# Nanobody mutations against an ACT domain-containing protein

The target was an ACT domain-containing protein from Cytophagales, or possibly one domain of it.

Target sequence: MNNSVTANEVTPATYRVVGFDRLRFVDDVTNAIPQDDTCRIVGLSFLADGVRVDGRLTVNIPDEGHRMKLDRQLRAIRGIVSVTQIN

Starting nanobody (VHH) sequence: QLQLVESGGGLVQAGGSLRLSCTASGSVNAIGWFRQGPGKEREFVASIRWESGITYYVDSVKGRFTISRDNAKNTLYLQMNSLKSEDTAVYYCAAVVIRGSDYSQHWGKGTRVTVSS

In silico complex, binder last:
């Protein structure tokens, strides 16, 4: 048995997430990460200034399906301004 | 410099309606409304993503307020119906502009809405 195909499934993806500064914006970002043991948060940082929240989210994503789901969920967050994968 | 010019504020009786406008002098990526009531902190009310037209509202205004935009006039609207005394506030237009990795925020000077009983 040989599993010779090595995906970059452990390579972290970093998203810049910017939204309007409102109650629970940061909570909604963290809740957008699939809760099925296969996506792991590597890093989170957020800075709020009263108008906007500017955040960095780094996650280990095992496959393209999970990446597409995360991207879709981040873009659906109420008050979102932009979602950009920066690596 | 992006400028945001608000209009439409005024005095209105409870149950009444009012429409706010905000005209932007240039392109924006997202734009919305904040408000600050007497003795309160400024709070988010509603926003729209400019290209997609997708809207967001705080729960306290859902069903009563409608945000919209007119691409040709570069103008944001807030239709406020069934107004309540707790909607009394200065309403601010706010926008985010993205240039590469740089984000800038812009405010209008605000327009006052007073809801009388």
């Amino acid at each position: 048995m040989n599993n010779s195909v090595t995906a970059n499934e452990v390579t972290p993806a970093t998203y810049r997430v910017v939204g309007f500064d409102r109650l629970r914006f940061v909570d909604d970002v963290t809740n957008a990460i699939p809760q099925d043991d296969t996506c792991r948060i590597v890093g989170l940082s957020f800075l709020a200034d009263g108008v906007r929240v500017d955040g960095r989210l780094t996650v280990n994503i095992p496959d393209e399906g999970h990446r597409m789901k995360l991207d879709r969920q981040l873009r659906a967050i109420r008050g979102i301004v932009s979602v950009t994968q920066i690596n | 410099q992006l400028q945001l010019v608000e209009s439409g504020g005024g005095l209105v009786q409870a149950g009444g309606s009012l429409r706010l406008s905000c005209t932007a002098s240039g392109s924006v990526n997202a734009i919305g409304w904040f408000r600050q009531g007497p003795g309160k902190e400024r709070e988010f009310v509603a926003s729209i993503r400019w290209e997609s037209g997708i809207t967001y509202y705080v729960d306290s205004v859902k069903g009563r307020f409608t945000i919209s935009r007119d691409n040709a006039k570069n103008t944001l609207y807030l239709q406020m119906n069934s107004l309540k005394s707790e909607d009394t506030a200065v309403y601010y237009c706010a926008a985010v502009v993205i240039r590469g990795s740089d984000y800038s925020q812009h405010w209008g000077k605000g327009t006052r809405v007073t809801v009388s009983s």

The site combined target strand residues R16, V18, F20, R52, D54, V81, S82 and T84 with target loops at D21–R22, D49–V51 and R78–I80. The starting binder laid A30, F34, F44, S47 and V96 against the target's F20, and its D59 formed a salt bridge with the target's R78.

All structures and binding effects described here were predicted by computer, not measured. Residues are numbered sequentially, without an antibody numbering scheme. Each mutant was made from and compared with the template, meaning the best design up to that point.

## Y56S

The predicted effect of Y56S was positive, and this mutant became the template. Tyrosine had rested against the target's R78 and G79. Serine kept the R78 contact and hydrogen-bonded to the G79 backbone. Elsewhere, binder R49 reached target V81, binder Q105 met target D49, and binder Y103 gained a backbone hydrogen bond to target R52. Removing the ring may have let the surfaces settle closer.

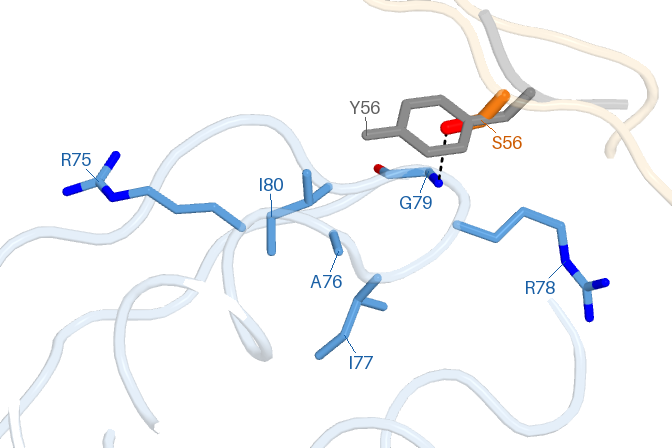
Y56S, with the old side chain in gray, the new one in orange and target residues R75 to I80 in blue. Dashes in these pictures mark polar contacts in a single prediction; some don't hold up in repeat predictions, and the text doesn't count them.

## R49M

R49M was predicted to be tolerated, with no clear gain, so the template stayed. Arginine had hydrogen-bonded to the backbone of target R75 and touched target I80 and V81, whereas methionine kept only V81. This suggested that arginine's extra contacts brought little net benefit.

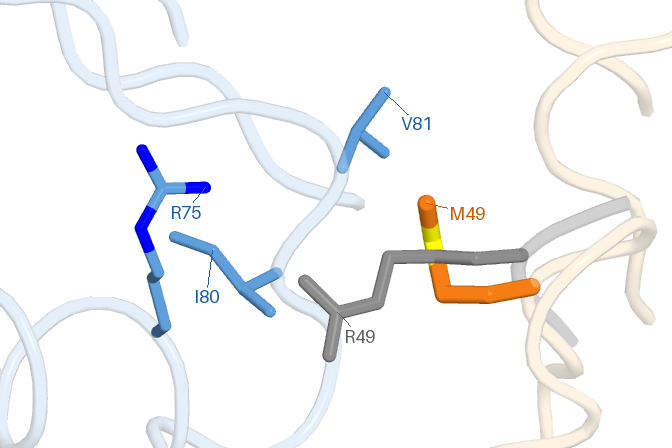
R49M beside target residues R75, I80 and V81.

## S101T

The S101T mutant performed about like the template in silico and was not kept. Both residues made a backbone hydrogen bond to target R16, a contact that need not depend on the side chain. Binder R49 lost its bond to the target's R75 backbone at no apparent cost.

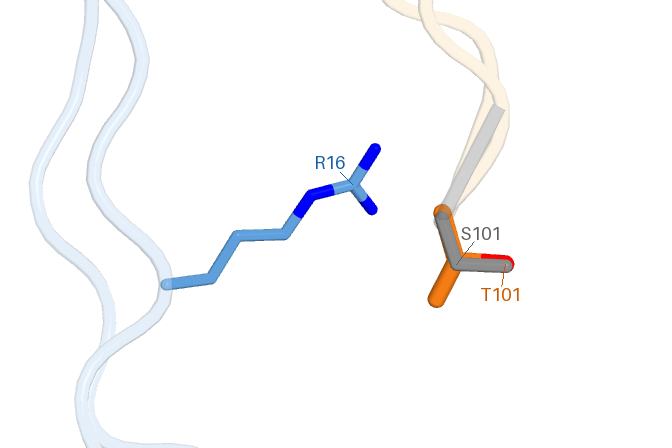
S101T beside target residue R16.

## S47Y

S47Y was predicted to be severely damaging. Serine had sat against target F20, but the tyrosine mutant could not be placed reliably on the target. There was probably too little room there for a second aromatic ring.

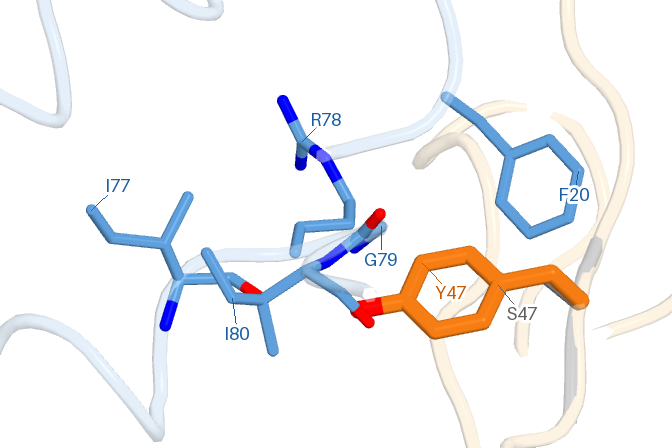
S47Y laid onto the template's pose, with target residues F20 and I77 to I80.

## G32E

By the model, the G32E mutant was far less likely to bind. Glycine had only grazed target F20, and glutamate left the binding arrangement uncertain. A plausible reading is that a charged side chain was forced into a tight, nonpolar space.

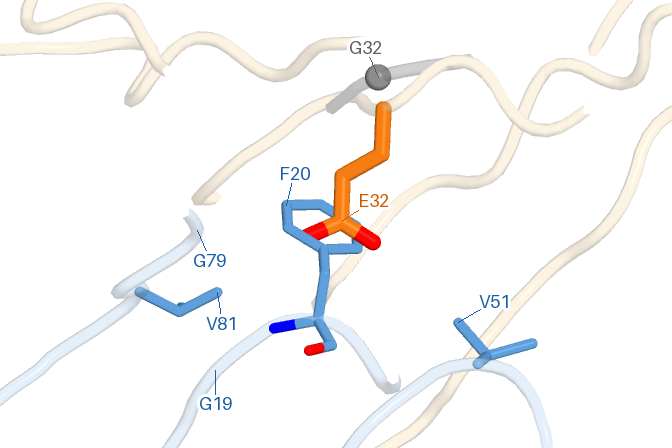
G32E laid onto the template's pose, near target residues F20, V51 and V81.

## S56G

The predicted effect of S56G was roughly neutral, and the template retained serine. Glycine gave up the hydrogen bond to target G79 and scarcely reached that residue or R78. Contacts from binder R49 to target V81 and from binder Q105 to target D49 also lapsed. Since glycine did about as well, the earlier gain probably owed more to removing tyrosine than to serine's hydrogen bond.

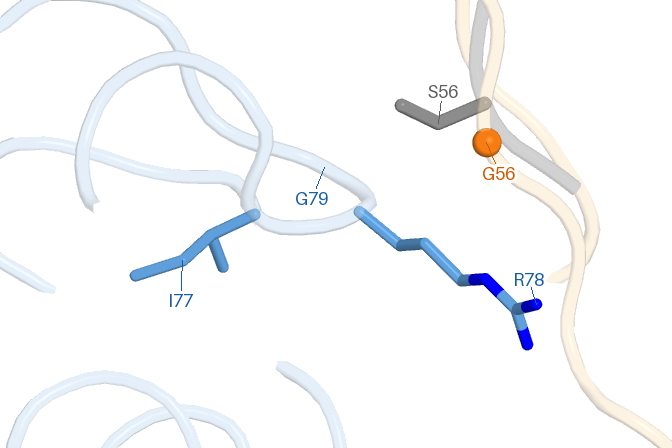
S56G beside target residues I77, R78 and G79.

## S47R

S47R was expected to hurt greatly. Where serine had fitted against target F20, arginine yielded no dependable complex. Repulsion from target R78 was conceivable, but crowding would account for both this result and that of tyrosine.

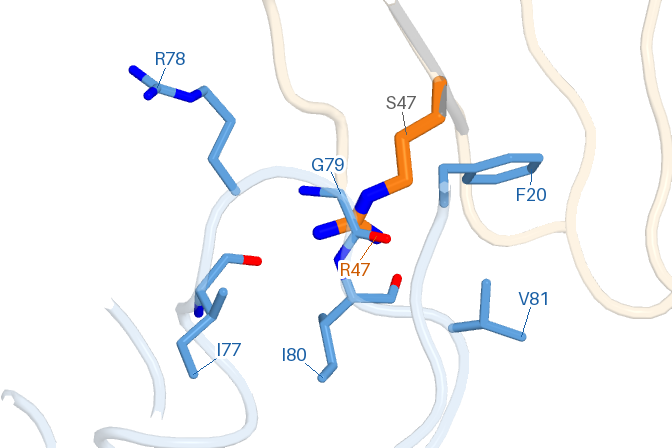
S47R laid onto the template's pose, with target residues F20 and I77 to V81.

## R49L

The R49L mutant outperformed the template in silico and replaced it, carrying Y56S along. Leucine touched target V81 but gave up arginine's contacts with target R75 and I80, while binder Q105 stopped packing against target D49. A compact hydrophobic side chain may suit the valine surface, being cheaper to bury than a charge and less flexible than methionine. The contacts alone did not separate leucine from methionine.

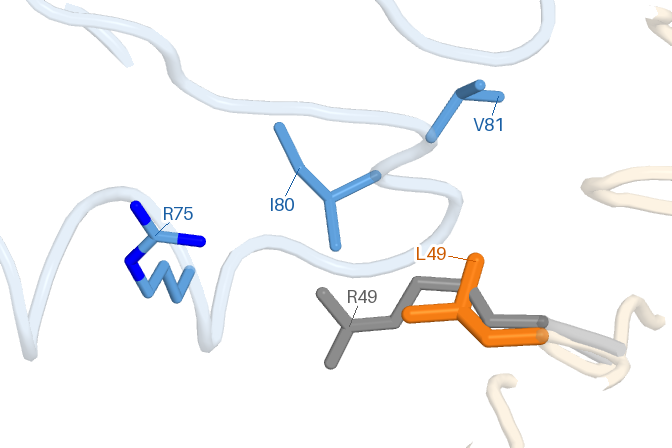
R49L beside target residues R75, I80 and V81.

## I31M

With I31M, the binder underperformed the new template in silico. Isoleucine and methionine each made only marginal contact with target F20. Binder Q105 even gained packing against target D49 and a hydrogen bond to target R52, so the contacts did not explain the decline.

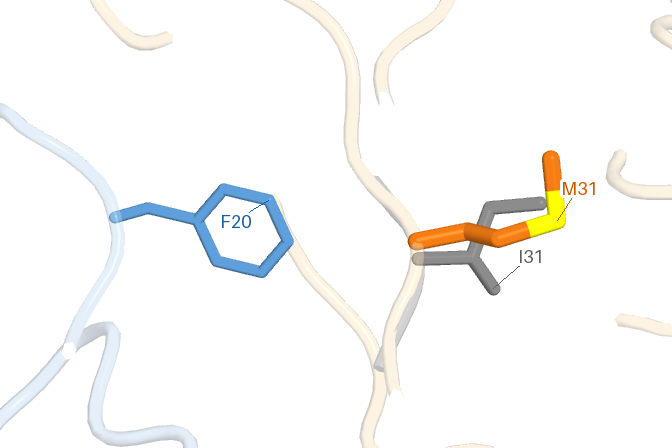
I31M beside target residue F20.

## L49Y

L49Y had a strongly negative predicted effect. Leucine had nestled against target V81, whereas tyrosine gave no trustworthy placement of the binder. Its rigid ring was perhaps too broad for a space that had accepted leucine and two long, flexible side chains.

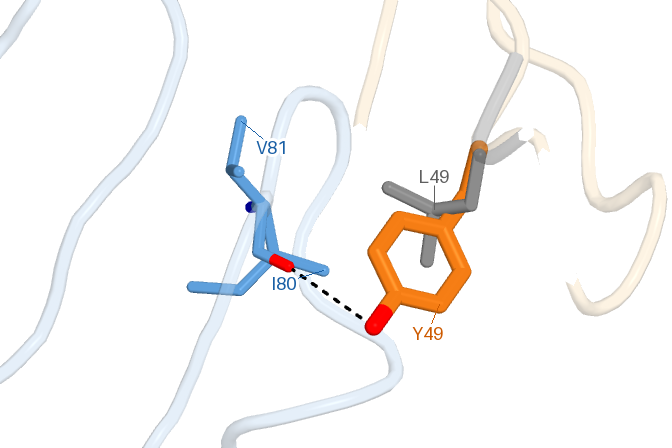
L49Y beside target residues I80 and V81.

## L49F

L49F also made binding far less likely, by the model. Leucine's fit against target V81 again gave way to an uncertain complex. Because phenylalanine lacks tyrosine's hydroxyl, the two results pointed to the ring itself as the likely problem.

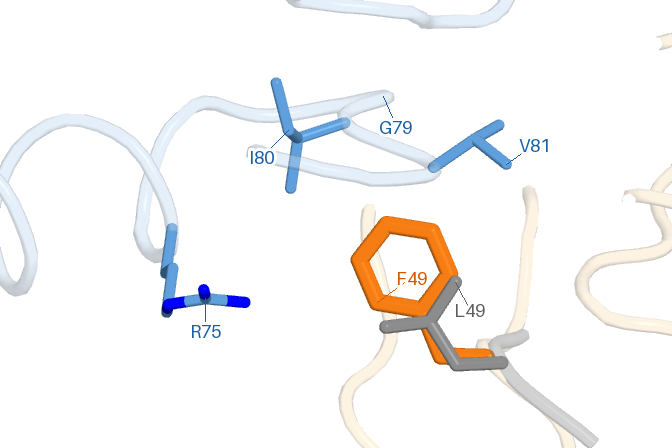
L49F with target residues R75, G79, I80 and V81.

## Y103W

The Y103W mutant underperformed by a wide margin in silico. Tyrosine had lain across target R16, V18, R52 and S82, with a hydrogen bond to S82 and a backbone hydrogen bond to R52. Tryptophan lost both bonds and merely brushed R16 and R52. The larger indole apparently could not reproduce the fit of tyrosine's ring and hydroxyl on these strands.

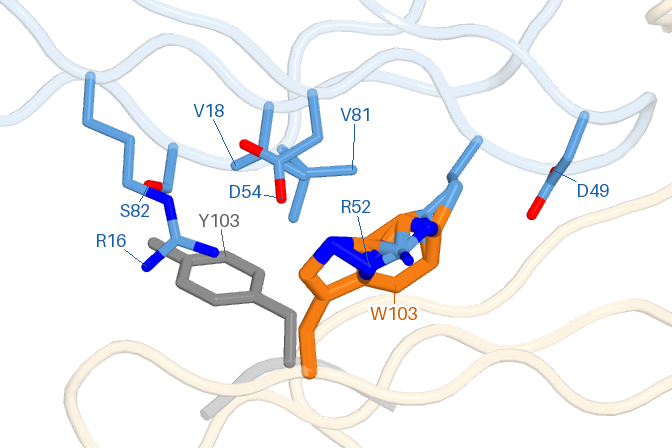
Y103W among target residues including R16, V18, R52 and S82.

## G32Y

G32Y was predicted to be highly damaging. Glycine had lain just within reach of target F20, and with tyrosine no convincing arrangement emerged. An acidic and an aromatic residue had now both fared poorly here, which suggested a shortage of space more than a problem of charge.

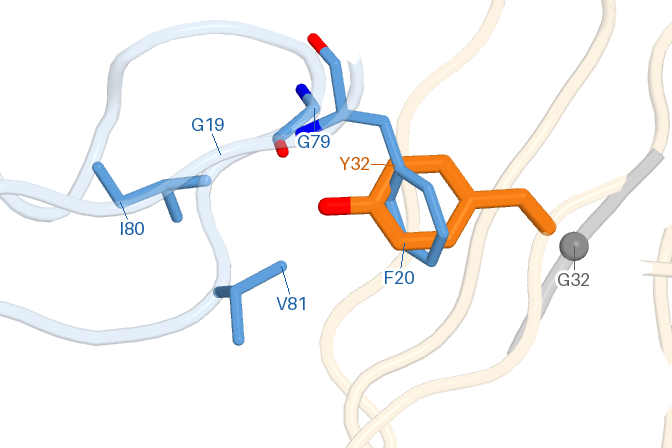
G32Y laid onto the template's pose, near target residues G19, F20 and V81.

## A30V

A30V was expected to hurt badly. Alanine's methyl group had touched target F20 and V81, but the valine mutant could not be positioned with confidence. Two more methyl groups, branching close to the backbone, may have disrupted a snug fit.

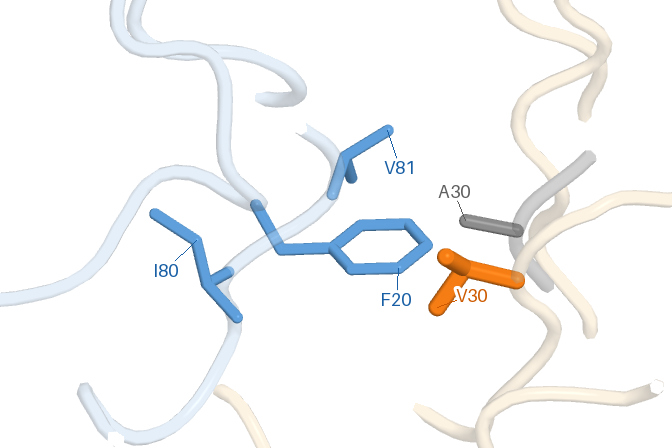
A30V beside target residues F20, I80 and V81.

## A30F

For A30F the predicted effect was negative, and the template kept alanine. Phenylalanine still touched target F20 and V81 and added I80, but the binder shifted. Its F44 left target F20 and R22 for R78, its F34 lost target V51, and its L49 and I54 met target R75. The ring seemed to fit only by displacing other contacts. Valine had fared worse, so shape probably mattered as well as size.

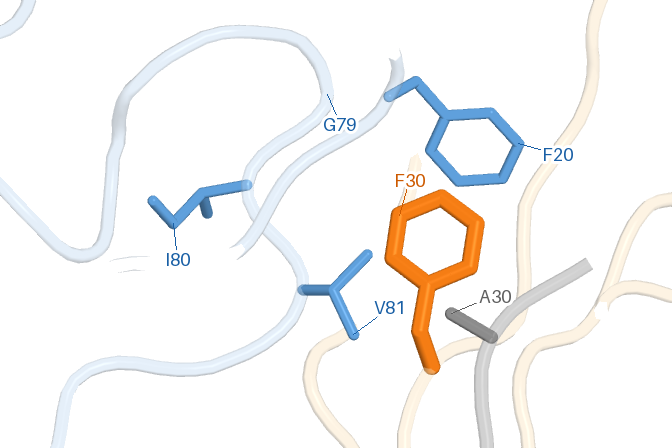
A30F with target residues F20, G79, I80 and V81.

## Q105S

Q105S was predicted to be highly advantageous, and the mutant became the template. Glutamine had hydrogen-bonded to target D49 and touched target V51. Serine did both and added a hydrogen bond to target R52. In addition, binder F34 reached target D21, binder A94 met target V51, and binder Y57 formed a backbone hydrogen bond to target R78. The shorter polar side chain may have let this target loop approach more closely, improving the fit across the site.

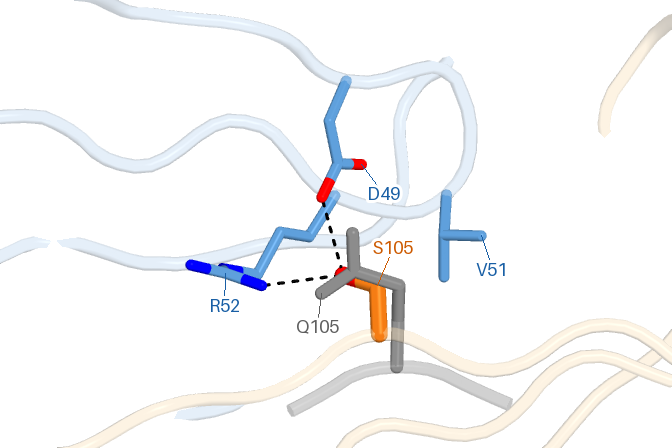
Q105S beside target residues D49, V51 and R52.

## The resulting design

The best design carried Y56S, R49L and Q105S, and it far outperformed the starting nanobody in silico, with a confidently predicted interface.

Final sequence: QLQLVESGGGLVQAGGSLRLSCTASGSVNAIGWFRQGPGKEREFVASILWESGITSYVDSVKGRFTISRDNAKNTLYLQMNSLKSEDTAVYYCAAVVIRGSDYSSHWGKGTRVTVSS

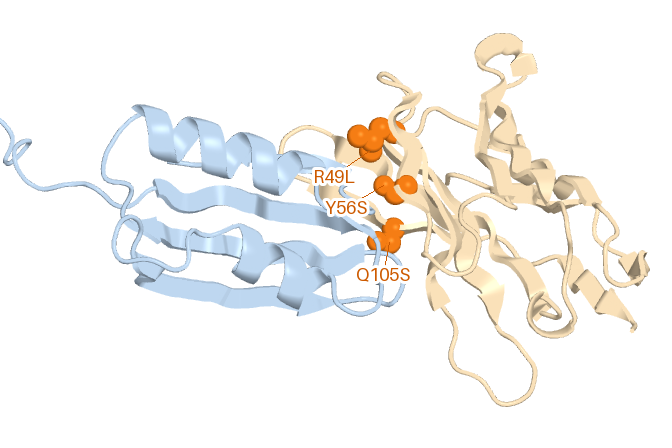
The whole final complex, with the target in pale blue, the binder in pale orange and the side chains changed by Y56S, R49L and Q105S as orange spheres.

## What this target wants from a binder

The predictions favored a close hydrophobic fit over the target's F20, V51 and V81, supplied by binder A30, F34, F44, L49, A94, V96 and W107. Near target F20, the binder did best with small residues: alanine at 30, glycine at 32 and serine at 47. Leucine was the best residue tried at binder position 49, and isoleucine was preferred to methionine at 31.

Around that patch, the predictions favored tyrosine at binder position 103, spanning the target's strands, and a short polar serine at 105, bonding to target D49 and R52. Binder position 56 suited a small residue, serine or glycine, facing target R78 and G79. Binder D59 kept its salt bridge to target R78, although no mutation tested its worth.

The changes to avoid, by the model, were added bulk at binder positions 30, 32 and 47, aromatic rings at 49, and tryptophan at 103.